Q: The target is phosphoenolpyruvate--glycerone phosphotransferase from Bacilli: MSDLGIVIVSHSKGIASGIGDLLAEVAKDVAITSVGGHEDGGIGTSFDQVQMVVDQNPKSHLLAFFDLGSARMNLEMVADFTDKELSIMQVPIVEGAYTAAALIQAGVDKEAILQQLSELEIKK

The starting nanobody, numbered sequentially along its chain, is: EVQLVESGGGLVQPGRSLTLSCAASGFTGVFENVGWYRQAPGKQRELVAAIGDVIAHYADSVKGRFTISRDNAKNSIYLQMNSLRPEDTALYYCAAIDSRVDADYWGQGTQVTVSS

Computed backbone of the complex, before any changes:
Amino acid sequence: MSDLGIVIVSHSKGIASGIGDLLAEVAKDVAITSVGGHEDGGIGTSFDQVQMVVDQNPKSHLLAFFDLGSARMNLEMVADFTDKELSIMQVPIVEGAYTAAALIQAGVDKEAILQQLSELEIKK
Amino acid sequence: EVQLVESGGGLVQPGRSLTLSCAASGFTGVFENVGWYRQAPGKQRELVAAIGDVIAHYADSVKGRFTISRDNAKNSIYLQMNSLRPEDTALYYCAAIDSRVDADYWGQGTQVTVSS
Repeated sequence: MSDLGIVIVSHSKGIASGIGDLLAEVAKDVAITSVGGHEDGGIGTSFDQVQMVVDQNPKSHLLAFFDLGSARMNLEMVADFTDKELSIMQVPIVEGAYTAAALIQAGVDKEAILQQLSELEIKK
Repeated sequence: EVQLVESGGGLVQPGRSLTLSCAASGFTGVFENVGWYRQAPGKQRELVAAIGDVIAHYADSVKGRFTISRDNAKNSIYLQMNSLRPEDTALYYCAAIDSRVDADYWGQGTQVTVSS
């Protein structure tokens, strides 16, 4: 069992839940937590909710995928305060999260997963 | 246009206190996350304190001495710094996130110098 988990942070509740559903189809044994939008259903991210889904993920090393730059800043602040290893991935959110989930499910080692994700890197 | 302006820095003796303020203008909502960073000469910028809706977080080096707070009605963020040490000498920046429009904002900084 890998120590890797996946965290998905989006500005939209629908996007976050939809990506979670997509990943669950290919990665039934991968720990995936996701959050999107404000508590009232509007667009944006919540620092407290990002912190919560990082803490609730049972894995000790989390690959975090995000859609827009302010979600990245929330993740960076959480990373500074969490005891977990949080790797914030500069990759397209759908393609990156799907690739990571499929590789973790297939038992690919951590270094190889990070290498493949590095090939998807974009400026965000 | 949103602007963050820090104030309250200065030269103080070790063991004294300062209160930093950060005022936001051009903004009509509530920031989801606000924080204070500092950068000492020759060092990387570090996150000192952050607060979301409810919960405040602090770097280990300042726990028990610094307190972050916010006043959403005034769009203001505060950092109370007690028991100041020479190693707290740095340029202090406030930062705020408005994720509804995918934006983060930074002030220009206020200098804190702790020296005899």

A: All structures and binding effects discussed here are inferred by computation, not observed in experiments.

Q: What does H57K do in the binder's CDR2?

A: His57 rests against the target's Phe47, Gln51 and Phe81. With lysine, predicted affinity rises sharply, and this variant becomes the parent sequence. Lys57 keeps the same partners, while binder Ile55 gains contact and a backbone hydrogen bond with target Asp48. A flexible chain may fit beside the phenylalanines better than a ring, letting the loop settle.

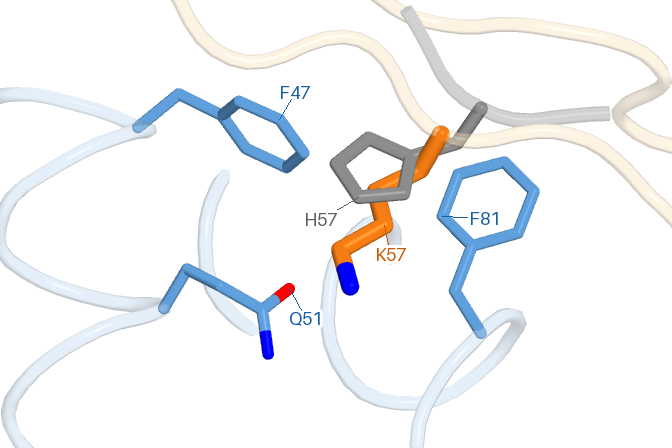
H57K is shown with the old side chain gray, the new one orange, and target Phe47, Gln51 and Phe81 blue. Dashes in these pictures mark polar contacts in a single prediction; the text follows the consensus of the predictions, so the two can differ.

Q: How about G52Y, in the same loop?

A: Gly52 only grazes target Phe47 and Asp48. Tyrosine is predicted to destabilize the complex greatly. No reliable bound arrangement emerges, possibly because the loop passes too close to the target helix to admit a ring.

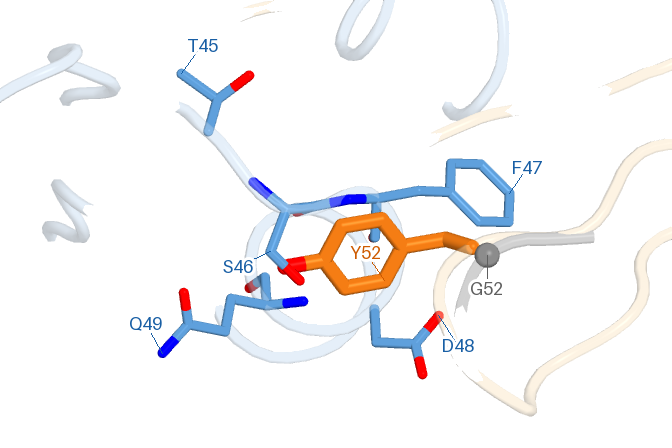
G52Y is laid onto the parent's pose beside target residues Thr45 through Gln49.

Q: What happens with A50L/V54R?

A: In CDR2, Ala50 touches target Phe47 and Phe81, and Val54 makes a backbone hydrogen bond to target Asp48. The pair is strongly disfavored by the calculation, and its placement is uncertain. Leucine might crowd the phenylalanines, but its effect cannot be separated from arginine's.

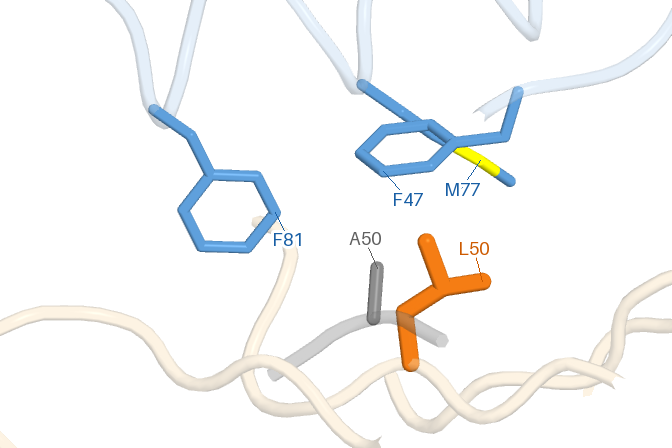
A50L is shown with target Phe47, Met77 and Phe81.

Q: And E32D/V54N?

A: Glu32 in CDR1 lies against target His38 and hydrogen-bonds to it, while Val54 has its backbone bond to target Asp48. Together the edits are predicted to strengthen binding, so both enter the parent sequence. Asp32 and Asn54 keep those same interactions, so the contacts neither explain the gain nor assign it to one edit.

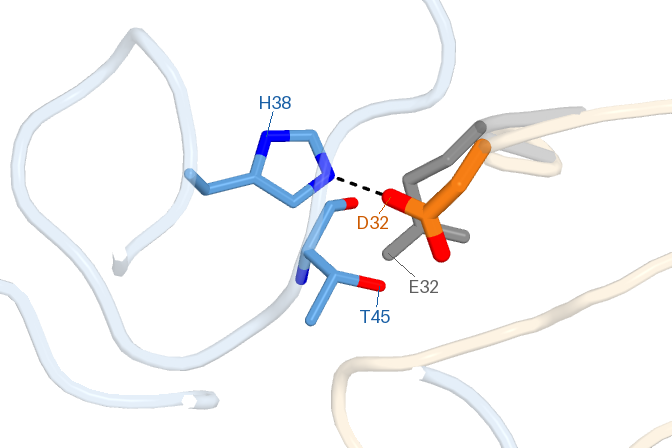
E32D appears beside target His38 and Thr45.

Q: What does N33Y do in CDR1?

A: Asn33 sits against target Phe47 and Met77 and hydrogen-bonds to Asn74. Predicted affinity falls steeply. The variant cannot be placed with confidence; tyrosine is probably too large for the space between these helical residues.

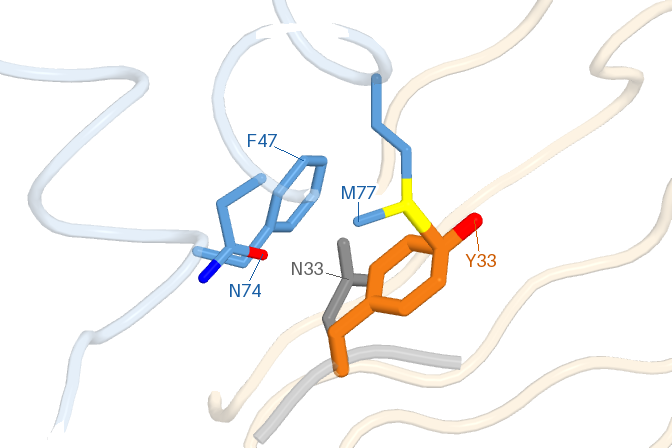
N33Y is shown among target Phe47, Asn74 and Met77.

Q: How does S99D fare in CDR3?

A: Ser99 meets a target loop at Gly44 and Thr45, hydrogen-bonding to the Thr45 backbone. Aspartate is predicted to weaken binding greatly. It keeps that bond and adds one to the Thr45 side chain, though it no longer packs against that residue, and binder Asp102 gains contact with target Gly69. The cost of partly burying a charge may outweigh the added bond.

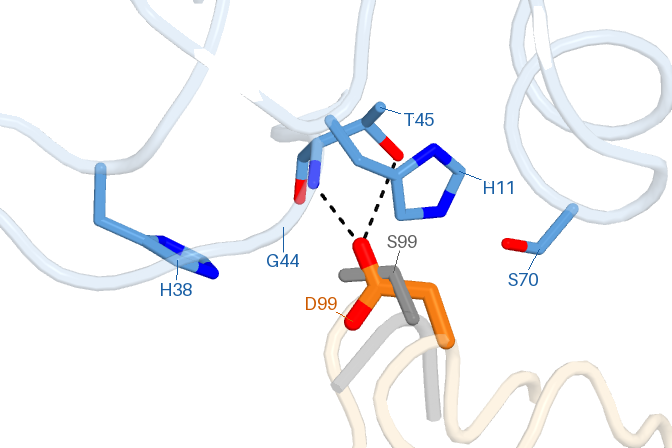
S99D is shown with target His11, Gly44 and Thr45.

Q: What about N54H?

A: The binder's Asn54 bonds to target Asp48 through its backbone. Predicted affinity is essentially unchanged, and the parent sequence keeps asparagine. His54 makes the same bond, which suggests that the main chain matters more here than the choice between these side chains.

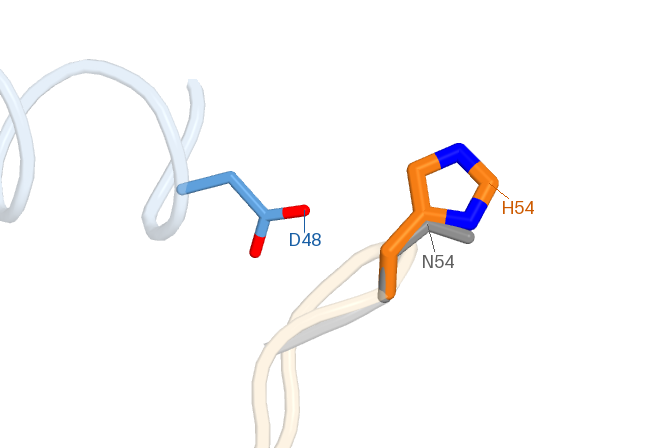
N54H appears next to target Asp48.

Q: What comes of K57W/D102K?

A: Lys57 contacts target Phe47, Gln51 and Phe81. Asp102 in CDR3 touches target Leu68 and hydrogen-bonds to the backbones of Gly69 and Ser70 and to the Ser70 hydroxyl. The combination is predicted to destabilize the complex severely, leaving no trustworthy structure. Lysine cannot accept hydrogen bonds as a carboxylate does, and tryptophan may fit poorly, so either edit could be responsible.

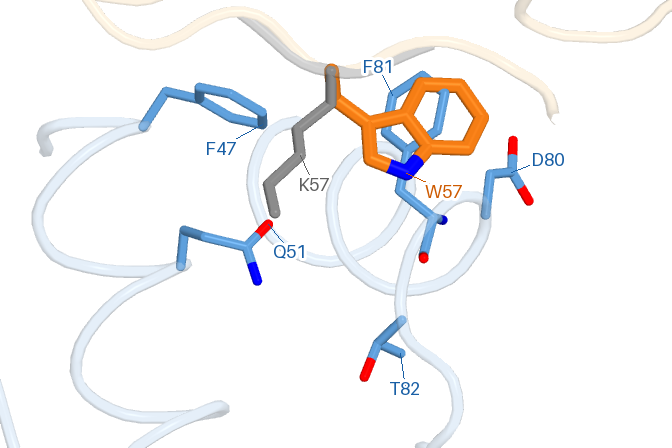
K57W is laid onto the parent's pose near target Phe47, Gln51 and Phe81.

Q: And the trial with G52A/S99K?

A: Gly52 brushes target Phe47 and Asp48, while Ser99 lies along target Gly44 and Thr45. The calculation heavily disfavors the pair and settles on no convincing binding mode. Both edits enlarge small residues near the target, so crowding at either site is plausible.

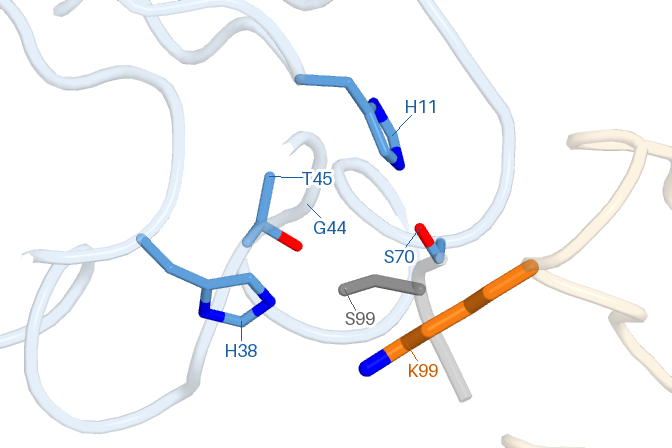
S99K is shown with target His11, Gly44 and Thr45.

Q: What does I55Y/A59F do?

A: In CDR2, Ile55 touches target Asp48 and bonds to it through the backbone, while Ala59 just reaches target Phe81. Predicted affinity drops far below that of the parent sequence. The bound geometry is unresolved; one or both rings may displace the loop.

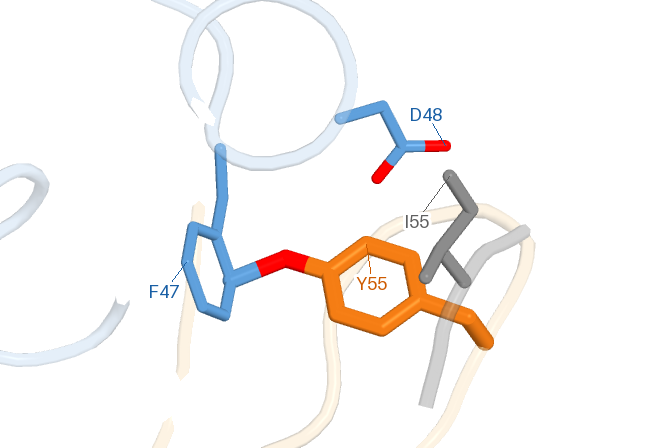
I55Y appears beside target Phe47 and Asp48.

Q: How about A50Y/D102Y?

A: Ala50 contacts target Phe81, and Asp102 holds the target segment from Leu68 to Ser70. These edits are predicted to weaken binding substantially, with no dependable pose to inspect. Crowding at position 50 and loss of the carboxylate are both reasonable explanations.

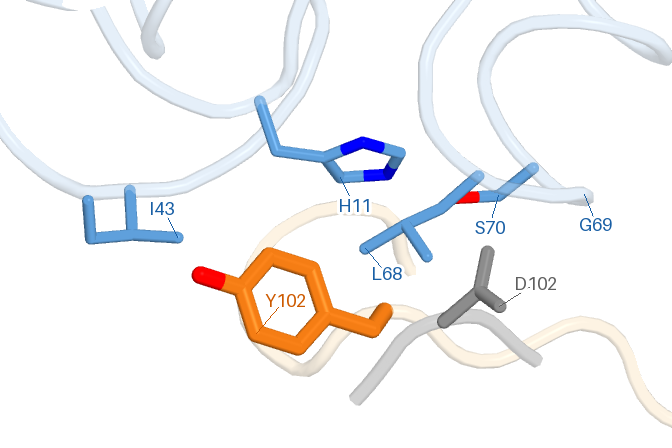
D102Y is shown with target Leu68, Gly69 and Ser70.

Q: What happens with A50L/D53K?

A: Ala50 touches target Phe81. Asp53 in CDR2 makes a backbone hydrogen bond to target Asp48, with the two negative charges close together. The pair is strongly disfavored by the calculation, and its contacts are uncertain. Reversing the charge could ease repulsion, but leucine may mask any benefit, and this trial does not isolate D53K.

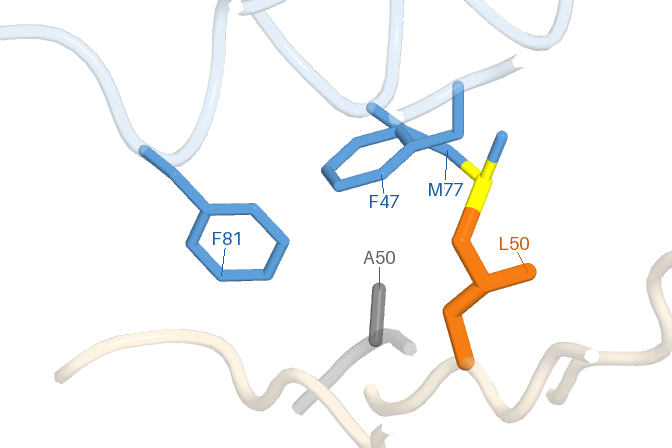
A50L appears near target Phe47, Met77 and Phe81.

Q: What does R100I do in CDR3?

A: Arg100 leans against target His38. Predicted affinity falls. Ile100 only skims target Ile43, binder Asp32 leaves target His38 and bonds to Asn74, and binder Asp102 loses contact with target Leu68. The long, charged arginine may help position both CDR1 and CDR3.

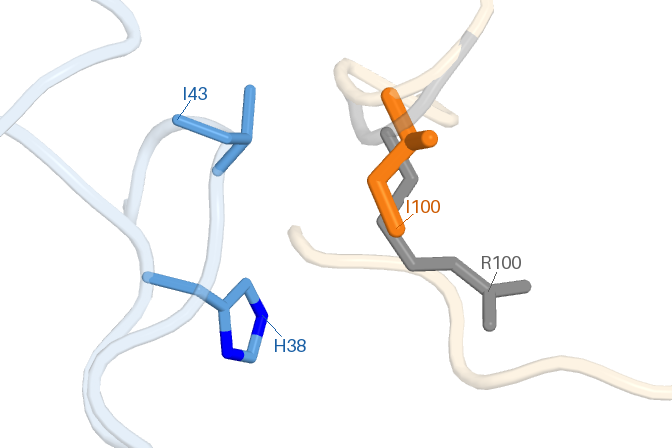
R100I is shown with target His38 and Ile43.

Q: And I55W?

A: Ile55 has its contact and backbone bond with target Asp48. Tryptophan is predicted to destabilize the complex greatly. It gives up both interactions to lie against target Phe47. The binder's Asp32, Asn33 and Ala50 also lose their packing with target His38, Phe47 and Phe81, respectively, suggesting that the large ring shifts the whole binder.

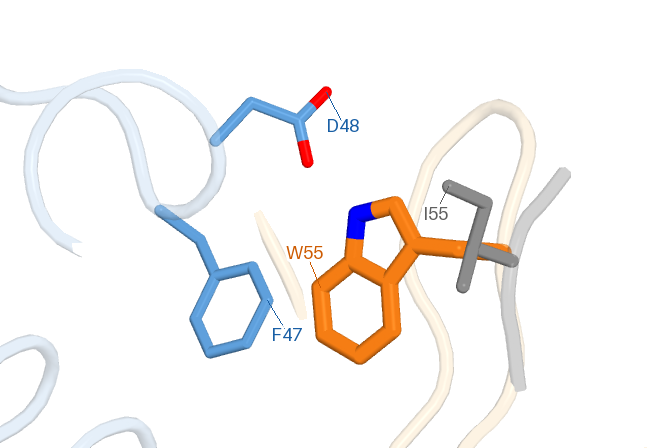
I55W is shown near target Phe47 and Asp48, with the old binder laid onto the new pose.

Q: How does N33T fare?

A: Asn33 touches target Phe47 and Met77 and hydrogen-bonds to Asn74. Threonine is strongly favored by the calculation and joins the parent sequence. It keeps those interactions, while in CDR3 Ile97 gains contact with target Met77 and Ala103 gains a backbone hydrogen bond to target Ser70. Its compact shape, offering both a hydroxyl and a methyl group, may let CDR3 sit closer.

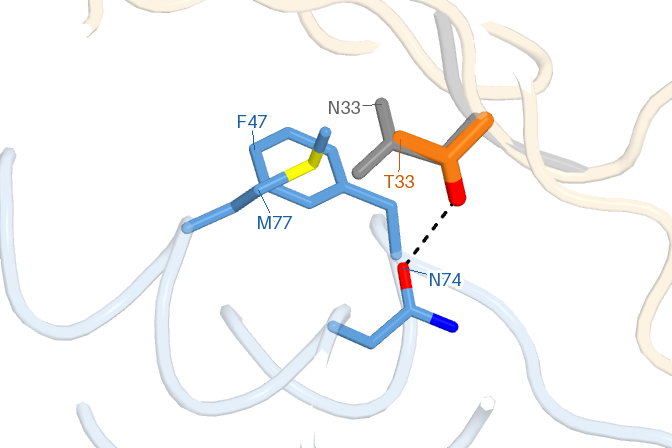
N33T is shown among target Phe47, Asn74 and Met77.

Q: What about K57Y?

A: Lys57 lies along target Phe47, Gln51 and Phe81. Predicted affinity falls sharply. Tyrosine touches the same residues, but the backbone bonds from binder Ile55 to target Asp48 and from binder Ala103 to target Ser70 disappear. As with histidine, a rigid ring here may hold the binder out of position.

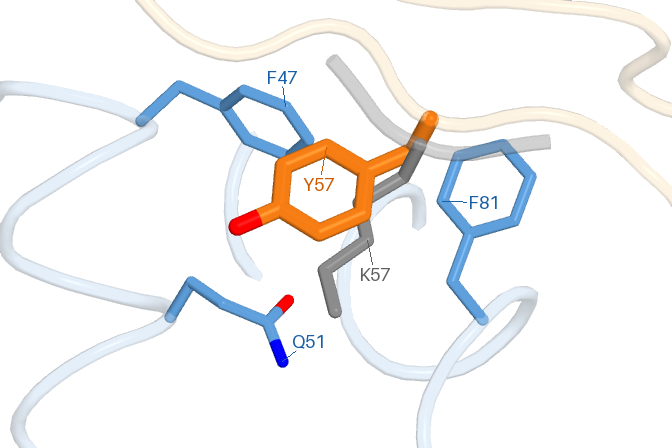
K57Y appears beside target Phe47, Gln51 and Phe81.

Q: What does G52K do?

A: Gly52 makes only glancing contact with target Phe47 and Asp48. Lysine is predicted to weaken binding greatly, and no credible complex results. Although it could in principle pair with Asp48, there is probably too little room, as with tyrosine.

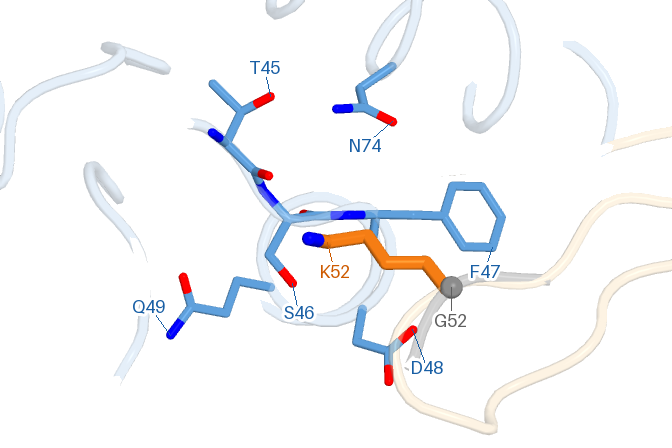
G52K is laid onto the parent's pose near target Phe47, Asp48 and Asn74.

Q: Which design ranks highest overall?

A: The one carrying E32D/N33T/V54N/H57K, with a confidently modelled interface and predicted affinity far above the start: EVQLVESGGGLVQPGRSLTLSCAASGFTGVFDTVGWYRQAPGKQRELVAAIGDNIAKYADSVKGRFTISRDNAKNSIYLQMNSLRPEDTALYYCAAIDSRVDADYWGQGTQVTVSS

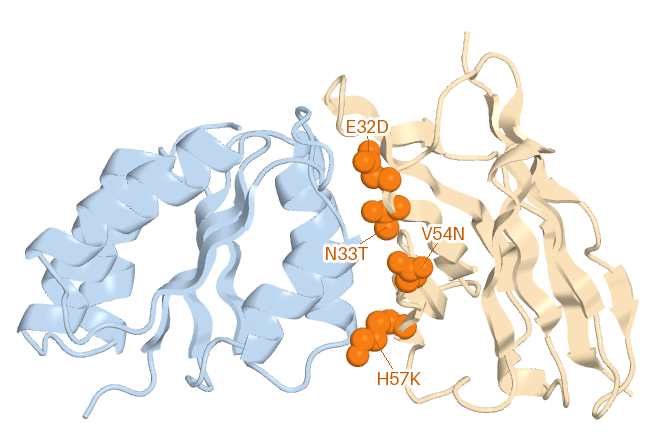
The final complex has the target pale blue, the binder pale orange, and side chains that differ from the start as orange spheres.

Q: What does this target want from a binder?

A: The predictions favor close, uncrowded coverage of the target's helical patch of Phe47, Met73, Met77 and Phe81. On the binder, that means compact, hydrogen-bonding Thr33 and flexible Lys57, supported by small Ala50, hydrophobic Ile97 and the framework's Tyr37, Leu47 and Trp106. Binder residues 53 to 55 present their backbone to target Asp48, with glycine favored at 52, isoleucine at 55, and either asparagine or histidine at 54.

Around the target's loops, the favored binder residues are polar: Asp32 at target His38, small neutral Ser99 at Thr45, Arg100 against His38 with a salt bridge to Asp40, and Asp102 at Gly69 and Ser70.

The predictions disfavor aromatic rings at binder positions 33, 52, 55 and 57, lysine at 52, aspartate at 99 and isoleucine at 100. Enlarging Ala50 or replacing Asp102 also looks risky, though that evidence comes only from paired edits.